A methionine on one strand of the target, a DUF4348 domain-containing protein from Chitinophaga, sits in a site where phenylalanines mingle with charged side chains. The binder facing it is a nanobody. Every structure and every statement about binding here comes from computation, and none from experiment.

Target sequence: MSRKRNRRVLLIFALLFYFFKSVGQQYSCCDREIKPFIEAFREAESGEMDYTDTFKKSIRLIFEKEFDDSIMVMLDDSIIYNSMIITNKPYAPRAKFIDVDYSMKKDTPYLVIKRADGKCIWFYLIPGHRVAYINYFKDPGVWMVELSNIHRQYI

Starting nanobody: QVQLVQSGGGLVQAGGSLRLSCAASVRLSRIVLMGWYRQAPGKQRELVADISSDGSTDYADSGKGRFTISRDNAKNTVYLQMNRLKPEDTAVYYCHALAFRSKDPLAWGQGTQVTVSS

In silico complex, binder last:
Amino acid sequence: MSRKRNRRVLLIFALLFYFFKSVGQQYSCCDREIKPFIEAFREAESGEMDYTDTFKKSIRLIFEKEFDDSIMVMLDDSIIYNSMIITNKPYAPRAKFIDVDYSMKKDTPYLVIKRADGKCIWFYLIPGHRVAYINYFKDPGVWMVELSNIHRQYI
Amino acid sequence: QVQLVQSGGGLVQAGGSLRLSCAASVRLSRIVLMGWYRQAPGKQRELVADISSDGSTDYADSGKGRFTISRDNAKNTVYLQMNRLKPEDTAVYYCHALAFRSKDPLAWGQGTQVTVSS
Repeated sequence: MSRKRNRRVLLIFALLFYFFKSVGQQYSCCDREIKPFIEAFREAESGEMDYTDTFKKSIRLIFEKEFDDSIMVMLDDSIIYNSMIITNKPYAPRAKFIDVDYSMKKDTPYLVIKRADGKCIWFYLIPGHRVAYINYFKDPGVWMVELSNIHRQYI
Repeated sequence: QVQLVQSGGGLVQAGGSLRLSCAASVRLSRIVLMGWYRQAPGKQRELVADISSDGSTDYADSGKGRFTISRDNAKNTVYLQMNRLKPEDTAVYYCHALAFRSKDPLAWGQGTQVTVSS
């Protein structure tokens, strides 16, 4: 039983890896593909919320501090957000939340997040990883995305 | 905060080779991007090379074809192999890292001098 379960889990990861590689080669963002960090599933700690629910087809995008940028978000080929995000000013929230509902999707969808200067990142949505922590660092010009099952607190 | 400890560097004749090392205080799986900048006297700090978490690399034109960046996950270390060195490569080389889940995600090493004599 343990051996059969391990082989099934390994097969699922291998199929996901192959699938991601194939689609990733078809979708070319501006410069360099930097893959998101996928946090291992964990239990919520004090002040955190568990967002795991693998049946819920939604994800919260959390644009953390240091944004003052025109940002476009696409779900597959559809633009779902295209406006300014400001998180680097005293009068602005310290994070911008964008909730994406993908309950209408039959397949595994992907998101593309793009700046006005063309710098972008893309990633597949993963059941149970329903929070994405999103940062952009102008020097050296890279996106940083972490996929998590845990919503950290924001005041 | 991630700490970066550099080693390597020194004086070498033109045409020679050096290997720079940078060890991180966290596993490289937590590092988005790690690499080197350099700064020559009177010049601005410039990118030399970096390597991302998935192993993809980027090189500045000045070192392309001569420099190779690589990583050893078991040692939490990134290496810059510099071949066919020129006097123009003389600079202080700074290791740099961008880390996930860090209060201050940007980290810099202490710097190491590379001097290429004619």

Residues are numbered sequentially along each chain, without an antibody numbering scheme. All substitutions are in the binder, and each step modifies the best design so far and is compared with it.

## Step 1: L33A and P105L

The binder's Leu33, in CDR1, rests on target Pro140, and its Pro105, in CDR3, rests on target Phe137. What follows from L33A with P105L?

Predicted binding is much weaker, and both are dropped. The variant has no reliable pose to inspect. Alanine may be too short to reach Pro140, or losing proline may loosen CDR3.

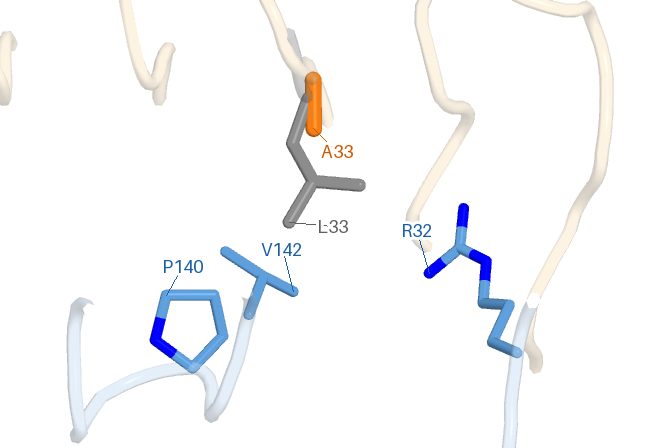
L33A, laid onto the earlier pose near target Arg32, Pro140 and Val142, with the old side chain gray, the new one orange and target residues blue. Here and below, any dashes link polar atoms that lie close in one sampled model; the text goes by what most predictions agree on, which may be fewer bonds.

## Step 2: I51Q and S56T

In CDR2, Ile51 grazes target Arg32, and Ser56 forms a backbone hydrogen bond with it. How do I51Q and S56T fare?

The pair is predicted to weaken binding and is set aside. The binder's placement is uncertain, so contacts cannot explain why.

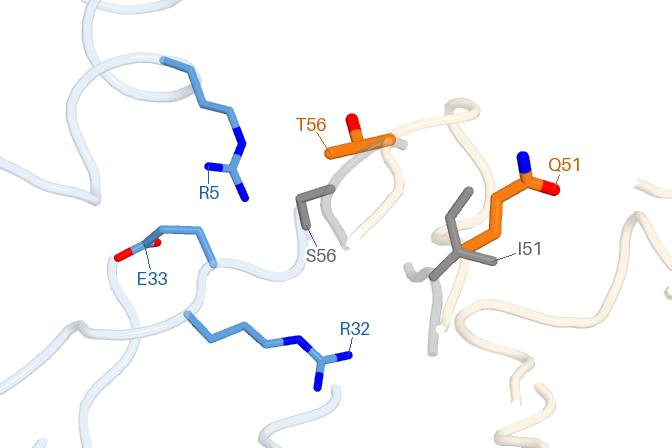
S56T and I51Q, with target Arg5, Arg32 and Glu33.

## Step 3: S29R and D54F

Ser29 in CDR1 brushes target Phe37, while Asp54 in CDR2 lies against target Lys35. What do the bulkier side chains of S29R and D54F do?

Predicted binding is weaker, so neither stays. No dependable pose emerges, though removing a negative charge beside a lysine could be a cost.

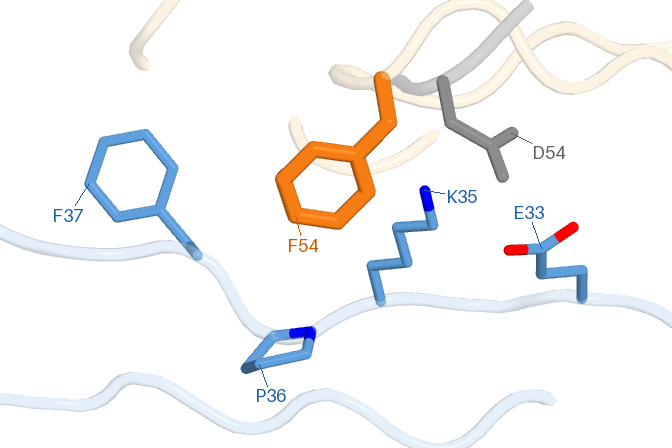
D54F, with target Glu33, Lys35, Pro36 and Phe37.

## Step 4: V32F

The binder's Val32, in CDR1, touches target Met144. What happens when V32F puts a ring there?

Predicted binding is stronger, and V32F is carried forward. Phe32 keeps Met144 and reaches target Ile34, Pro36 and Phe37, probably filling a nonpolar space that valine cannot span.

Elsewhere, binder Asp58 gains a salt bridge to target Arg32, Lys103 a backbone hydrogen bond to target Lys65, and Trp108 a contact with target Pro140. Binder Phe100 loses touch with Met144.

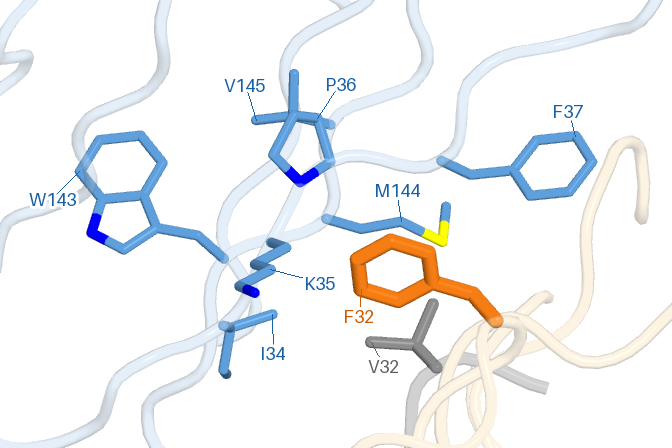
V32F, with target Ile34 to Phe37 and Trp143 to Val145.

## Step 5: F32L and A99L

Binder Phe32 now spans target Ile34, Pro36, Phe37 and Met144, while Ala99 in CDR3 only skims Met144. How does the design respond to F32L and A99L?

Together they are predicted to weaken binding greatly, and are discarded. Leu32 holds Phe37 and Met144 but loses Ile34 and Pro36, and Leu99 still only skims Met144. The lost packing is a likely cause, though the substitutions are not separated.

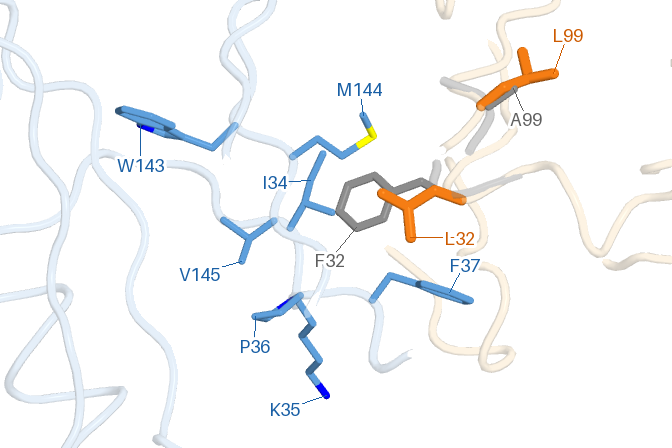
F32L and A99L, with target Ile34 to Phe37 and Trp143 to Val145.

## Step 6: F100L

Phe100 in CDR3 lies against target Phe37. What comes of trading its ring for a branched chain with F100L?

This substitution is predicted to strengthen binding and is kept. Leu100 touches both Phe37 and target Glu146, suggesting that a smaller hydrophobic group fits better here.

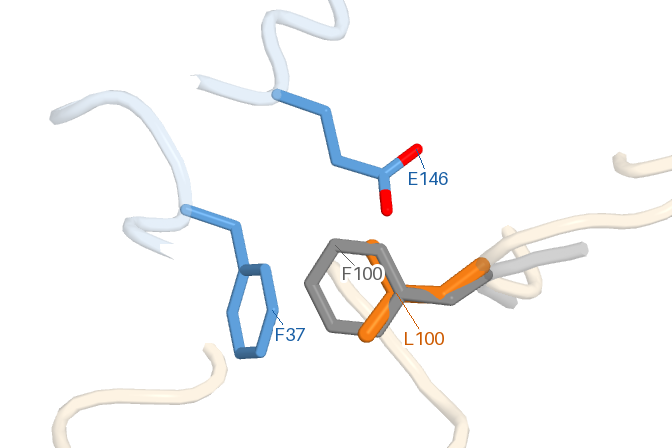
F100L, with target Phe37 and Glu146.

## Step 7: L98F and L100F

Leu98 in CDR3 nestles against target Phe137, Val142 and Met144, and Leu100 against target Phe37 and Glu146. What if L98F and L100F make both aromatic?

Predicted binding is far weaker, and the leucines remain. The variant cannot be placed with confidence. L100F undoes the previous gain, and a ring at 98 may add crowding.

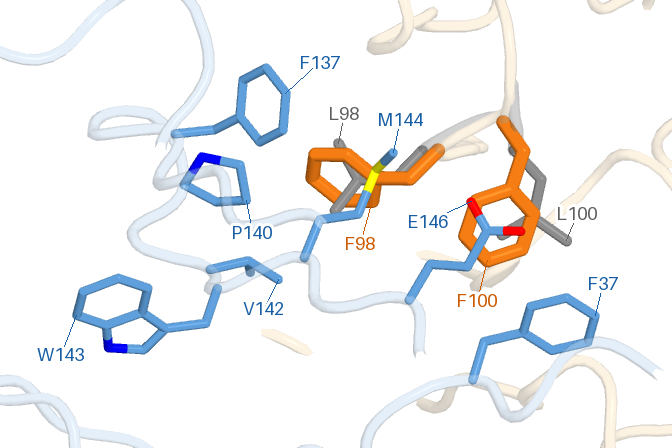
L98F and L100F, with target Phe37, Phe137, Pro140, Val142 to Met144 and Glu146.

## Step 8: F32R, D58G and L106I

Binder Phe32 covers the patch around target Ile34 and Met144, Asp58 in CDR2 pairs with target Arg32, and Leu106 in CDR3 touches target Phe137. Where do F32R, D58G and L106I lead?

They lead to much weaker predicted binding and are dropped. The binder's new arginine touches target Phe37 and hydrogen-bonds to the backbone of target Lys35, but loses Ile34, Pro36 and Met144. Gly58 makes no lasting contact, while Ile106 adds target Pro140. A charge on the nonpolar patch and the missing salt bridge may both contribute.

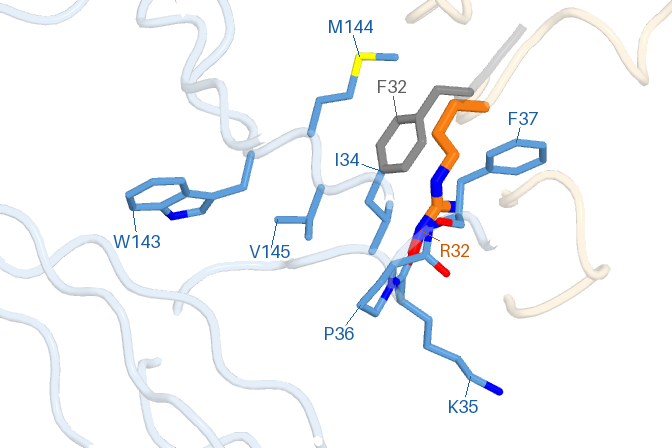
F32R, with target Ile34 to Phe37 and Trp143 to Val145.

## Step 9: F32V and D58N

Binder Phe32 still covers that patch, and Asp58 still pairs with target Arg32. What is the effect of F32V with D58N?

Predicted binding is weaker by a wide margin, so the pair is not kept. Val32 only grazes target Phe37 and Met144, and Asn58 touches the arginine without a salt bridge. Step 4 suggests that losing the ring explains at least part of this.

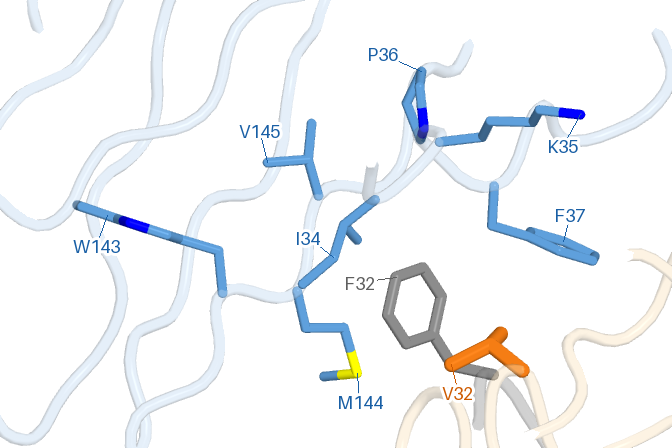
F32V, with target Ile34 to Phe37 and Trp143 to Val145.

## Step 10: D58N and L98I

Binder Asp58 has its salt bridge to target Arg32, and Leu98 meets target Phe137, Val142 and Met144. How does D58N fare alongside L98I?

Predicted binding is stronger, and both are adopted. Asn58 rests against the arginine, and Ile98 keeps leucine's partners, perhaps with a better fit. Binder Arg101 switches a salt bridge from target Glu39 to Glu64 and now touches target Arg152. Neither substitution can be credited alone, but the salt bridge at 58 appears dispensable.

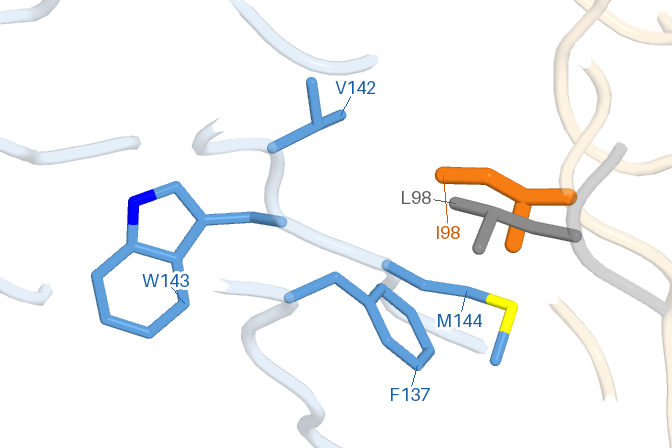
L98I, with target Phe137, Val142, Trp143 and Met144.

## Step 11: F32L, N58E and A99M

Binder Phe32 lies on its nonpolar patch, Asn58 touches target Arg32, and Ala99 brushes target Met144. What do F32L, N58E and A99M bring?

The combination is predicted to weaken binding sharply and is discarded. Without a trustworthy pose the cause is unclear, although step 5 also paired Leu32 with a larger residue at 99.

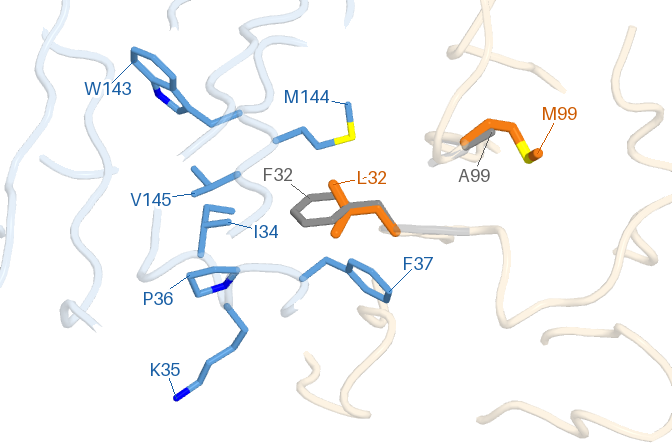
F32L and A99M, laid onto the earlier pose, with target Ile34 to Phe37 and Trp143 to Val145.

## Step 12: F32I, S53N and S56A

Besides Phe32 on its patch, the binder has Ser53 in CDR2 grazing target Phe37 and Ser56 against target Lys35. What results from F32I, S53N and S56A?

Predicted binding is much weaker, and none is retained. Ile32 keeps only Met144, Asn53 still just grazes Phe37, and Ala56 loses steady contact. Binder Asp54 gains a salt bridge to Lys35, which apparently cannot offset the reduced packing.

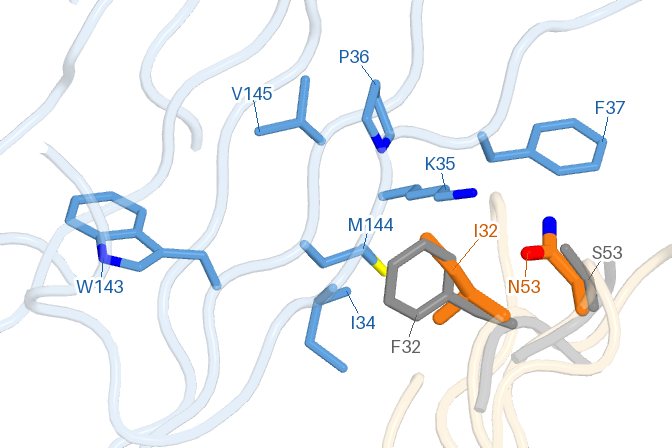
F32I and S53N, with target Ile34 to Phe37 and Trp143 to Val145.

## Step 13: S53L, R101L and L106E

Binder Ser53 grazes target Phe37, and Leu106 touches target Phe137. Arg101 in CDR3 forms salt bridges with target Glu64 and Glu146 but lies against the like-charged Arg152. What do S53L, R101L and L106E do together?

They are predicted to strengthen binding, and all go forward. Leu53 and Leu101 both settle on Phe37, and Leu101 also touches target Glu39 and makes a backbone hydrogen bond with Glu146. Glu106 stays on Phe137.

The pose shifts: binder Leu33 gains target Ile34 and Pro140, while Phe32 leaves Phe37 and Ile98 leaves Val142. Covering Phe37 and relieving charge repulsion are plausible reasons for the gain, though no substitution is isolated.

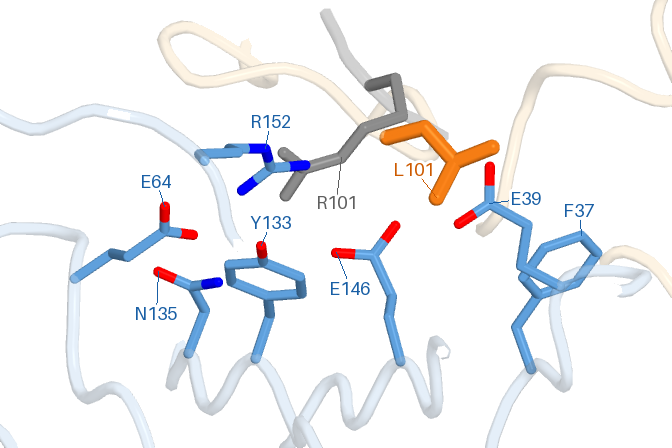
R101L, with target Phe37, Glu39, Glu64, Tyr133, Asn135, Glu146 and Arg152.

## Step 14: I98T

Binder Ile98 bridges target Phe137 and Met144. How does the smaller, polar side chain of I98T compare?

Predicted binding is far weaker, so isoleucine stays. Thr98 keeps Phe137 but loses Met144, and its hydroxyl probably suits these hydrophobic neighbours poorly.

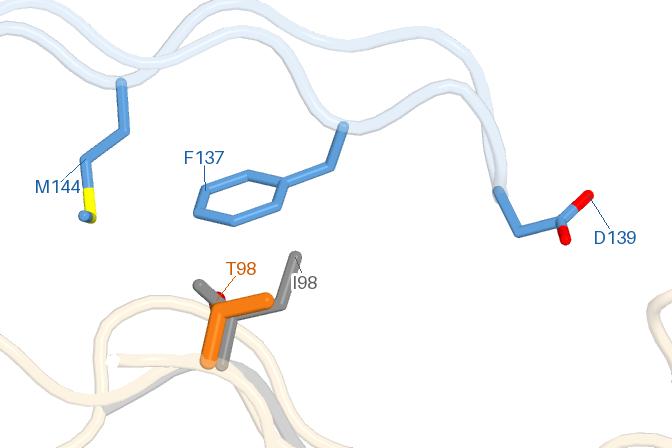
I98T, with target Phe137, Asp139 and Met144.

## Step 15: E106R

Binder Glu106 leans on target Phe137. What does reversing its charge with E106R do?

Predicted binding is essentially unchanged, and Glu106 is retained. Arg106 keeps Phe137 and adds a salt bridge to target Glu66 and a hydrogen bond to the backbone of target Asp139. Other contacts come and go, with binder Leu33 losing target Ile34, so gains and losses may cancel.

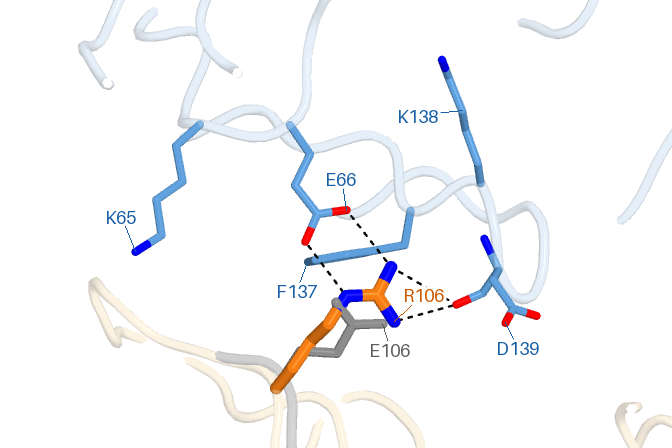
E106R, with target Lys65, Glu66, Phe137, Lys138 and Asp139.

## What this target wants

The best design overall comes from step 13 and carries V32F, S53L, D58N, L98I, F100L, R101L and L106E. Its modelled interface is confident, and its predicted binding is much stronger than that of the starting nanobody.

Final sequence: QVQLVQSGGGLVQAGGSLRLSCAASVRLSRIFLMGWYRQAPGKQRELVADISLDGSTNYADSGKGRFTISRDNAKNTVYLQMNRLKPEDTAVYYCHAIALLSKDPEAWGQGTQVTVSS

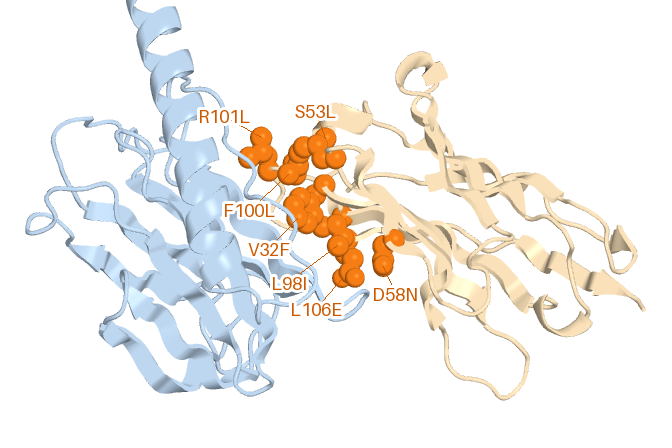
The final complex, with the target pale blue, the binder pale orange and side chains that differ from the start as orange spheres.

The predictions favor hydrophobic cover of target Met144, Ile34, Phe137 and Phe37. The best-supported choices in the binder are phenylalanine at 32 against Ile34 and Met144, a branched nonpolar residue at 98 between Phe137 and Met144, and leucine at 100 on Phe37. Leucines at 53 and 101 also cover Phe37, though they are tested only as part of a group.

Around this core, the model places binder Asp50 in a salt bridge with target Arg32, and framework Arg45 in one with target Asp139. Binder Leu33 and Pro105 rest on target Pro140 and Phe137 respectively, and position 106 accepts either charge.

The predictions argue against a polar residue at 98, a return to phenylalanine at 100, and smaller or charged residues at 32, although most of those at 32 come with other substitutions. Extra salt bridges do not reliably strengthen predicted binding, so close nonpolar fit is the better guide.